# Mutating a nanobody against a Phaeobacter toxin

The target was a toxin from Phaeobacter, with this sequence: MGQPDPLSLYLTPKAQSDLEEVWLYSVRTWGREQADLYLDTLEQVFETLCYLPELAREYTEISPAVRMHQTGQHVVIYQAQADHLAVIRILGVRQNWRGVIRALDA

The starting nanobody, numbered sequentially along its chain, was: EVQLVESGGGVVQPGGSLRLSCVASRITRRIHAMAWYRQTPGNQRDWLATIYSSGRTNYADSVKGRFTVSRDNAKNTVYLQMNSLRPEDTALYYCRDTLWDYWGQGTLVTVSS

Computed backbone of the complex, before any changes:
Amino acid sequence: MGQPDPLSLYLTPKAQSDLEEVWLYSVRTWGREQADLYLDTLEQVFETLCYLPELAREYTEISPAVRMHQTGQHVVIYQAQADHLAVIRILGVRQNWRGVIRALDA
Amino acid sequence: EVQLVESGGGVVQPGGSLRLSCVASRITRRIHAMAWYRQTPGNQRDWLATIYSSGRTNYADSVKGRFTVSRDNAKNTVYLQMNSLRPEDTALYYCRDTLWDYWGQGTLVTVSS
């Protein structure tokens, strides 16, 4: 069983800002080595989503719909588009991510 | 801010080989997934290959079997080994930091007899 080609990965500017904040917080809390390792785990999540873009179910209360994948302490909010995986936001599991998702619809 | 510099481009005959390098400098974070693209005049950049921090790789069908991407984390360097080169491989070759969307300035590869 051959593996299909993955989607290309693109983080929106806001998702890149989220990722930077994750890294900075991790550096301050656990040090640079642990922060780099945590980014490795997020990269592996992004790779998985690029191969299996429909892994998470759609949240259809907004248009266009987003998918949400929880990994450890974060939720990855993304969309599978024709030729790429768009990571919209990377939010903490304790954040009001439902409120953030509704703001995307505005 | 990260700076990416590609090198190793040049003129080569059909069937020949080249090895491109992409060196990342001014890094505050370890480099993660890195990708190679190429571009001909008037066209969009075409994805060729990605190498992840795990060492896992993926290739576009057009180059699969001919190109190999690799990395040397100690040198913050990613390589693209290009074999069995064809005239249609003539392009400006770029590396990209996929998470942060940084690009190098590119290195020119010309395949002609």

All structures and effects described here were computed, and none was confirmed by experiment.

## Step 1: Leu99→Val

Shortening Leu99 in the binder's CDR3 to valine was expected to reduce affinity. Leucine had rested against target Leu19 and Phe46, with a backbone hydrogen bond to Gln16. Valine lost these contacts and only grazed the surface, probably because it was too short to reach into this hydrophobic patch. The starting sequence remained the working design.

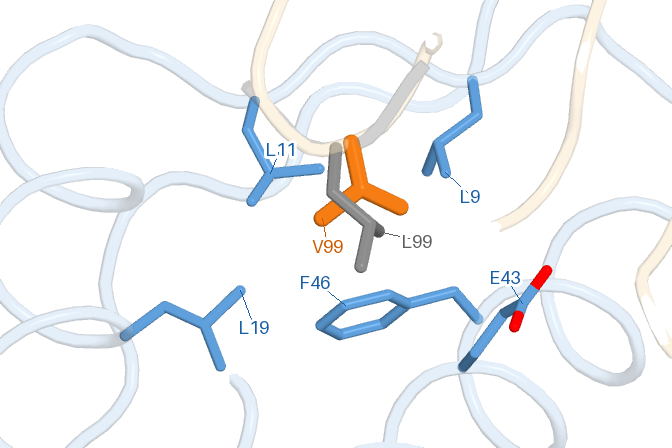
Leu99→Val, with the old side chain in gray, the new one in orange, and target residues including Leu19 and Phe46 in blue. These views use one predicted model apiece and draw its polar contacts as dashes; the text counts only contacts that most of the models share.

## Step 2: Arg29→Asn and Asn58→Gln

Predicted affinity fell with Arg29→Asn in CDR1 and Asn58→Gln in CDR2, and both were dropped. Asn29 still lay against target Trp23, and Gln58 settled onto target Pro6 and Tyr51, where asparagine had only brushed the latter. The contacts thus gave no clear reason, although removing a positive charge near an acidic surface may have mattered.

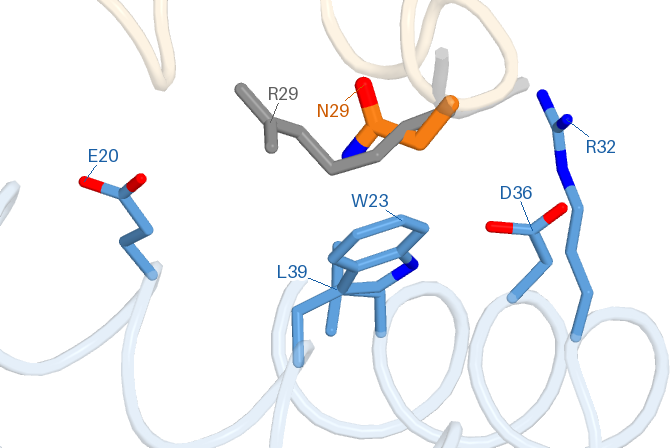
Arg29→Asn near target Glu20, Trp23 and Asp36.

## Step 3: Arg29→Pro

Proline at binder position 29 was also expected to reduce affinity, so arginine stayed. The contact with target Trp23 again survived, suggesting that touching this ring was not all that counted. Loss of the charge, or proline's constraint on the CDR1 backbone, could have been responsible.

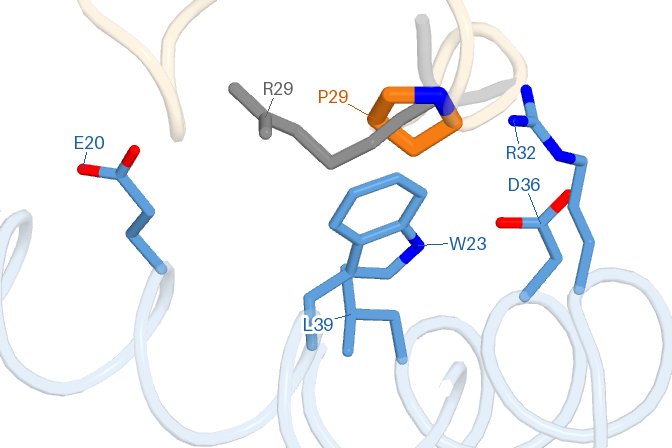
Arg29→Pro beside target Trp23, with Glu20 and Arg32 also drawn.

## Step 4: Thr28→Asp and Tyr52→Lys

Together, Thr28→Asp and Tyr52→Lys were expected to reduce affinity greatly and were discarded. Binder Thr28 had made a backbone hydrogen bond to target Arg32, while Tyr52 in CDR2 had lain across target Glu43 and Glu47. The new charges looked complementary to those partners, yet the variant could not be placed reliably on the toxin. Losing the aromatic ring was one possible cause, but neither mutation was tested alone.

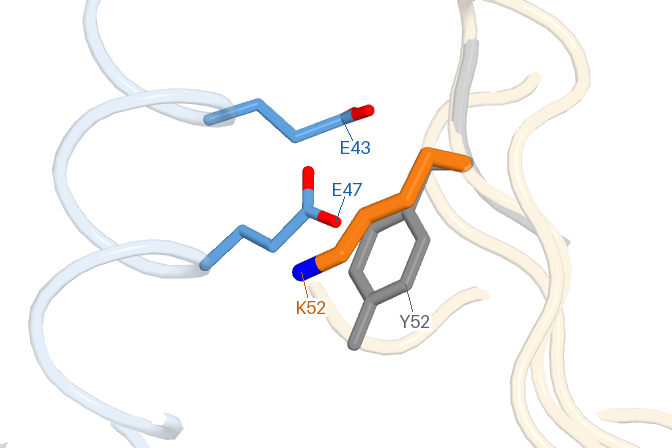
Tyr52→Lys laid onto the earlier design's pose, beside target Glu43 and Glu47.

## Step 5: Arg30→Leu

A large loss of predicted affinity followed Arg30→Leu in CDR1, and it was not kept. Arginine had leaned on target Asp36 and formed a salt bridge with Asp40. The leucine variant gave no trustworthy binding geometry, so its contacts could not be read, but a hydrophobic side chain was presumably a poor partner for these carboxylates.

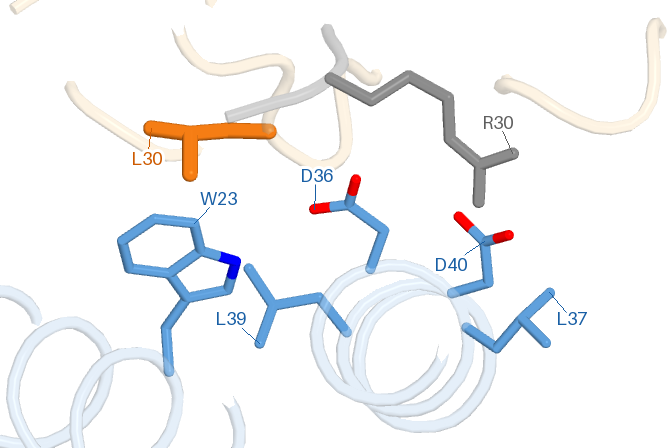
Arg30→Leu superimposed on the earlier design's pose, near target Asp36 and Asp40.

## Step 6: His32→Arg

Replacing His32 in CDR1 with arginine was expected to enhance affinity. Histidine had touched target Leu39, Asp40 and Glu43 and donated or accepted a hydrogen bond at Asp40. Arginine stayed against Leu39 and Glu43, formed salt bridges with Asp36 and Asp40, and hydrogen-bonded to the Asp36 backbone. Its long, charged side chain seemed well suited to spanning aspartates one helical turn apart.

Elsewhere, binder Thr57 gained a backbone hydrogen bond to target Tyr51, while the bonds from binder Ser53 to target Asp40 and from binder Arg96 to target Leu9 disappeared. Arg32 entered the working design.

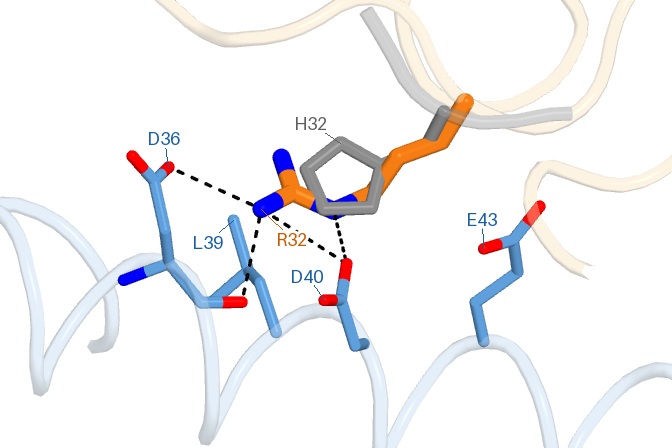
His32→Arg among target Asp36, Leu39, Asp40 and Glu43.

## Step 7: Ala33→Tyr and Tyr52→Phe

The pair Ala33→Tyr and Tyr52→Phe left predicted affinity about the same and was not adopted. In CDR1, Tyr33 exchanged alanine's backbone hydrogen bond to target Glu43 for packing against Leu9 and Glu43. Phe52 covered target Glu43 and Glu47 as tyrosine had, which suggested that the hydroxyl was dispensable, though opposing effects could have cancelled.

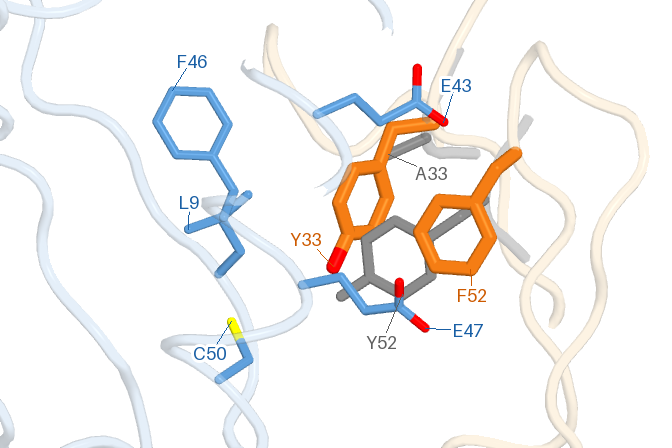
Ala33→Tyr and Tyr52→Phe facing target Leu9, Glu43 and Glu47.

## Step 8: Ala33→Leu

On its own, Ala33→Leu was expected to reduce affinity, and alanine was retained. Leucine reached target Leu9 but gave up the backbone hydrogen bond to Glu43. The preceding variant had lost that bond too without a net penalty, so this could not be the whole explanation. Perhaps it mattered that tyrosine had stayed in contact with Glu43 and leucine did not.

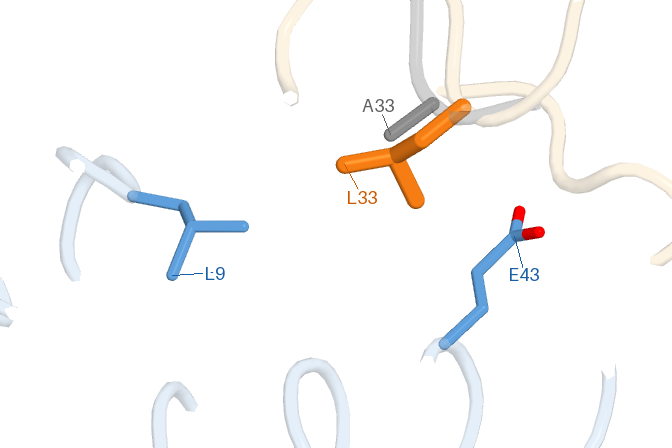
Ala33→Leu with target Leu9 and Glu43.

## Step 9: Leu99→Tyr

Little change in affinity was expected from Leu99→Tyr. The ring preserved the contacts with target Leu19 and Phe46 and extended to Leu9 and Glu43, so the patch appeared to accept a larger residue. Meanwhile, binder Arg32 switched a salt bridge from target Asp36 to Glu43, and binder Ala33 lost its hydrogen bond. Gains and losses may have balanced, and the working design kept leucine.

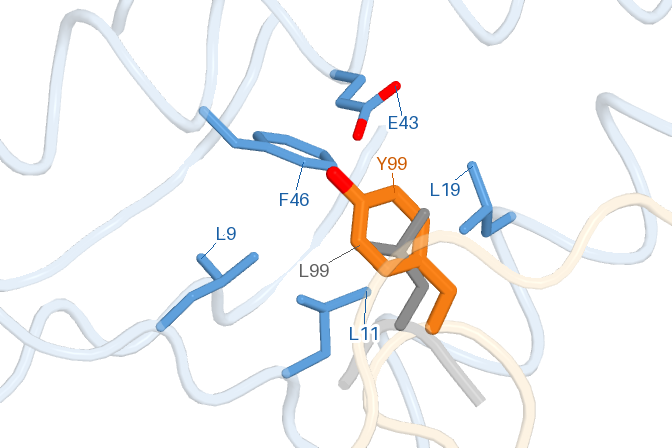
Leu99→Tyr among target Leu9, Leu19, Glu43 and Phe46.

## Step 10: Arg32→Tyr

Mutating binder Arg32 to tyrosine lowered the predicted affinity. Tyrosine still hydrogen-bonded to the backbone of target Asp36 and lay against Leu39, Asp40 and Glu43, but it could not form the salt bridges. A bridge that binder Arg29 had by then made with target Glu20 also went. Filling the site was apparently no substitute for charge, and arginine remained.

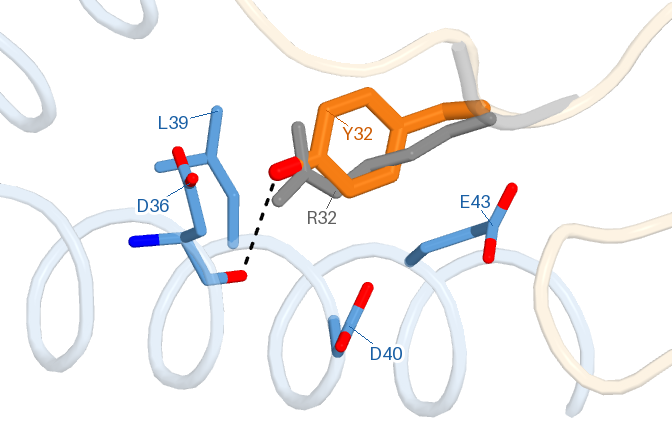
Arg32→Tyr against target Asp36, Leu39, Asp40 and Glu43.

## Step 11: Asn58→Val

Asn58→Val in CDR2 was expected to leave affinity essentially unchanged and was not carried forward. Either side chain rested on target Pro6. The neighbouring binder Thr57 lost its backbone hydrogen bond to target Tyr51, which implied that this bond contributed little.

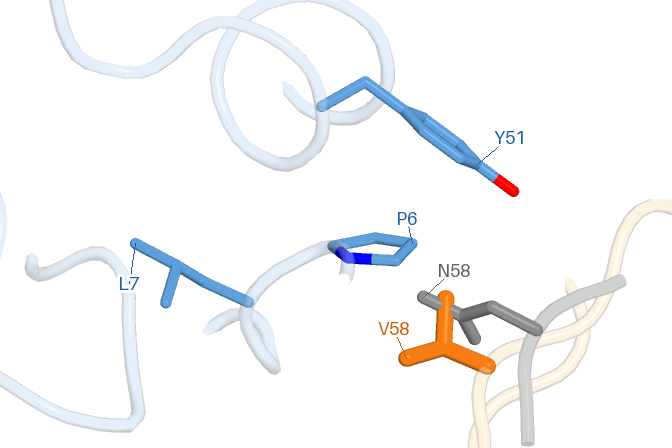
Asn58→Val near target Pro6, Leu7 and Tyr51.

## Step 12: Arg29→Lys

Lysine in place of binder Arg29 made no appreciable difference to predicted affinity. It reproduced both the salt bridge to target Glu20 and the packing against Trp23. Set beside the asparagine and proline variants, this suggested a preference for a long, positive side chain of either kind. The working design kept Arg29.

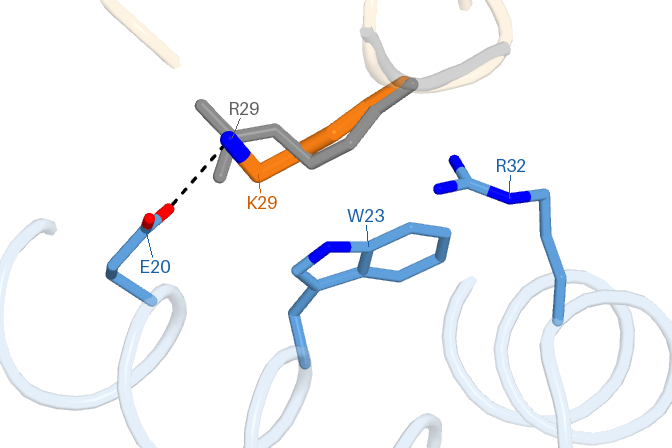
Arg29→Lys alongside target Glu20 and Trp23.

## Step 13: Arg96→Lys and Leu99→Arg

Combining Arg96→Lys with Leu99→Arg in CDR3 was expected to reduce affinity sharply, and the pair was set aside. Arg96 had only skimmed target Leu9 and Tyr10, whereas Leu99 had sat against Leu19 and Phe46. No dependable complex emerged for the variant. Forcing a charge into that hydrophobic patch was a plausible cause, although a contribution from Lys96 could not be excluded.

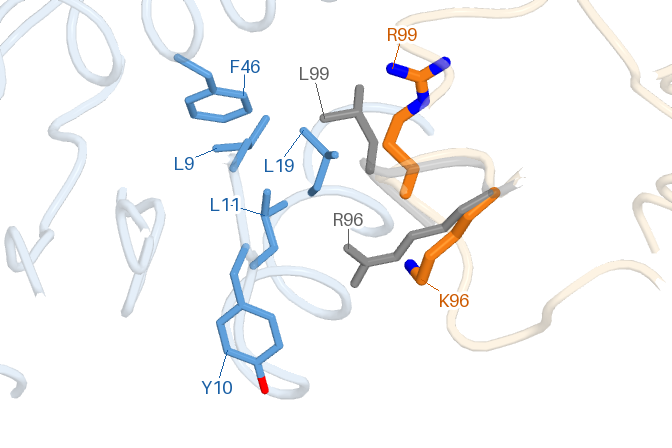
Arg96→Lys and Leu99→Arg overlaid on the earlier design's pose, with target Leu9, Tyr10, Leu19 and Phe46.

## Step 14: Arg30→Lys and Tyr52→Trp

Predicted affinity rose with Arg30→Lys and Tyr52→Trp, and both joined the working design. Lys30 held the salt bridge to target Asp40 but let go of Asp36. Trp52 retained tyrosine's contacts with target Glu43 and Glu47 and also reached Leu9, Phe46 and Cys50.

The larger indole thus covered hydrophobic surface on both the toxin's helix and its strand. This looked the likelier source of the gain, but the mutations were never separated.

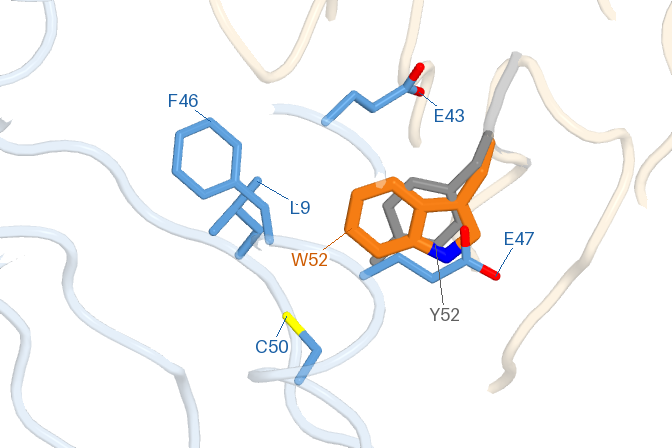
Tyr52→Trp with target Leu9, Glu43, Phe46, Glu47 and Cys50.

## Step 15: Asp101→Glu

Lengthening Asp101 in CDR3 to glutamate was expected to be neutral for affinity. Glutamate lay against target Gln16, which aspartate had scarcely reached, and binder Trp100 picked up a contact with target Leu39. These additions seemed to be worth little, and Asp101 stayed.

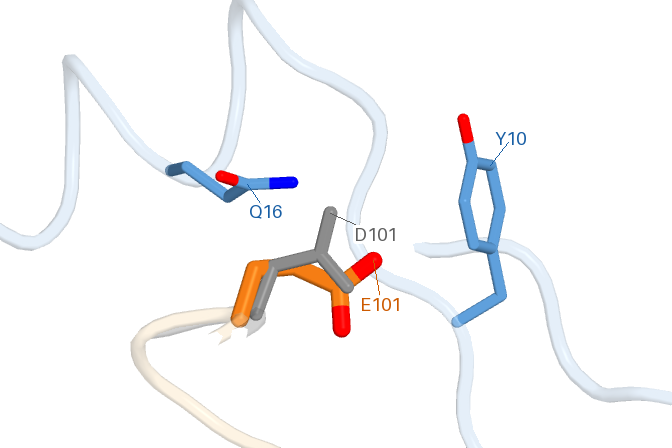
Asp101→Glu near target Tyr10 and Gln16.

## Step 16: Thr98→Pro

The CDR3 mutation Thr98→Pro was expected to enhance affinity and was taken into the working design. Proline sat on target Leu9 just as threonine had, and nothing changed elsewhere, so the contacts did not explain the gain. Its ring may have steadied the loop in a shape that presented binder Leu99 and Trp100 to the toxin.

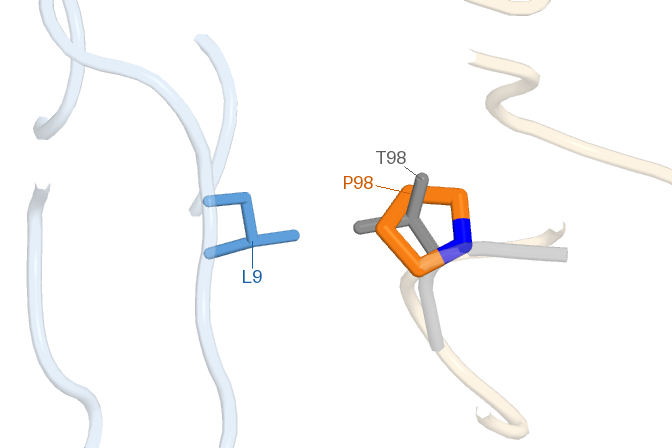
Thr98→Pro next to target Leu9.

## Step 17: Lys30→Ala and Leu99→Ile

With Lys30→Ala and Leu99→Ile, predicted affinity dropped steeply, and neither was kept. Ala30 lost the salt bridge to target Asp40 and made no consistent contact. Ile99 held on to target Phe46 and gained a backbone hydrogen bond to Gln16 but left Leu19, while binder Ala33 lost its bond to target Glu43. Either mutation could have hurt, since an uncharged residue at 30 and a β-branched one at 99 had each fared poorly before.

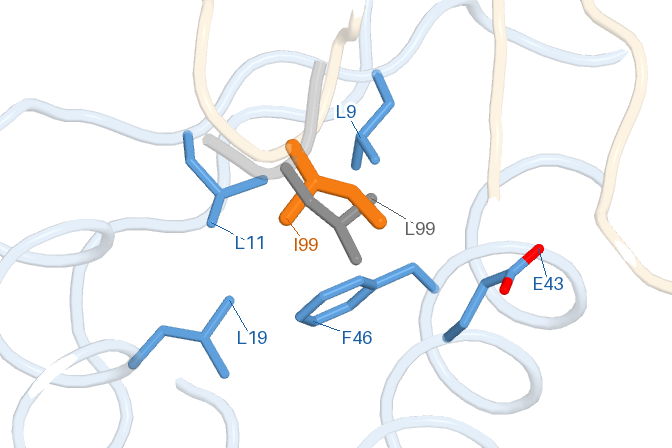
Leu99→Ile among target Leu9, Leu11, Leu19 and Phe46.

## Step 18: Arg32→Lys

Affinity was expected to hold steady when binder Arg32 became lysine. Lysine made the same contacts, including the salt bridges to target Asp36 and Asp40, so charge and reach seemed to matter more than the guanidinium group itself. Binder Lys30 traded its Asp40 bridge for packing on Asp36, hinting that this particular pairing was not essential. Arg32 was left in place.

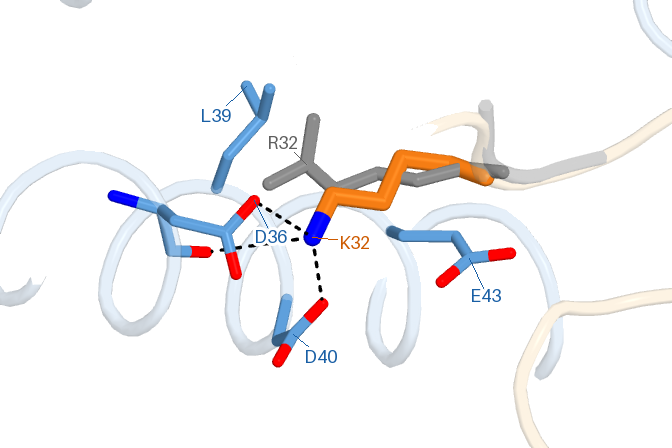
Arg32→Lys facing target Asp36, Leu39, Asp40 and Glu43.

## Step 19: Arg32→Met

Methionine at binder position 32 was expected to reduce affinity and was rejected. It lay along target Leu39, Asp40 and Glu43 without arginine's salt bridges or hydrogen bond. Binder Ser54 also lost a hydrogen bond to target Glu47, and binder Leu99 slipped off target Phe46. As with tyrosine, the missing charge was the simplest explanation.

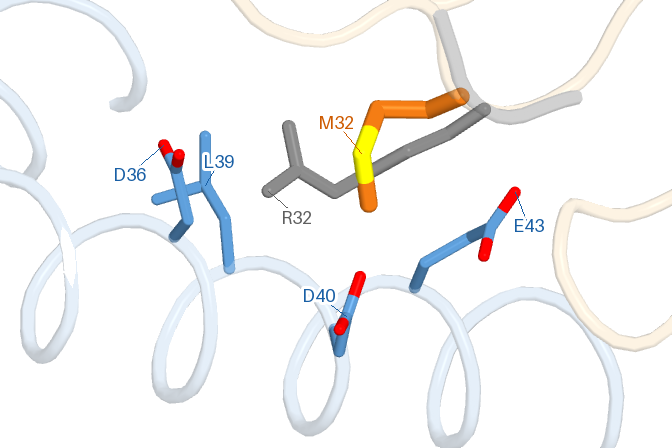
Arg32→Met beside target Asp36, Leu39, Asp40 and Glu43.

## The final design: Arg30→Lys, His32→Arg, Tyr52→Trp and Thr98→Pro

The best design was the one reached at step 16. Its interface was modelled with confidence, and its mutations together were expected to enhance affinity greatly over the starting nanobody.

Its sequence was: EVQLVESGGGVVQPGGSLRLSCVASRITRKIRAMAWYRQTPGNQRDWLATIWSSGRTNYADSVKGRFTVSRDNAKNTVYLQMNSLRPEDTALYYCRDPLWDYWGQGTLVTVSS

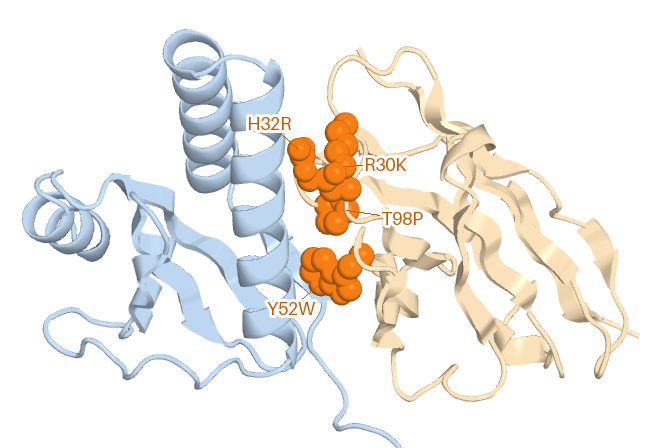
The whole final complex, with the target in pale blue, the binder in pale orange, and the side chains that differ from the start as orange spheres.

## What the predictions favored

The predictions favored long, positive side chains in CDR1, facing the toxin's acidic helices. Arginine or lysine served at binder position 32 against target Asp36 and Asp40, at 30 beside the same aspartates, and at 29 against target Glu20 and Trp23. Binder Ala33, Ser53, Ser54 and Arg56 continued this polar network along target Glu43 and Glu47.

The hydrophobic surface around target Leu9, Leu19 and Phe46 was best matched by designs with an aromatic residue at binder position 52, preferably tryptophan (tested only alongside Lys30), proline at 98, and leucine or tyrosine at 99. Binder Trp100 also covered target Leu19 but was never varied.

The changes to avoid were uncharged residues at binder positions 29, 30 and 32, leucine at 33, and valine at 99. Lysine at 52 and arginine or isoleucine at 99 were also suspect, though seen only in paired mutations. Valine at 58 and glutamate at 101 offered no predicted benefit.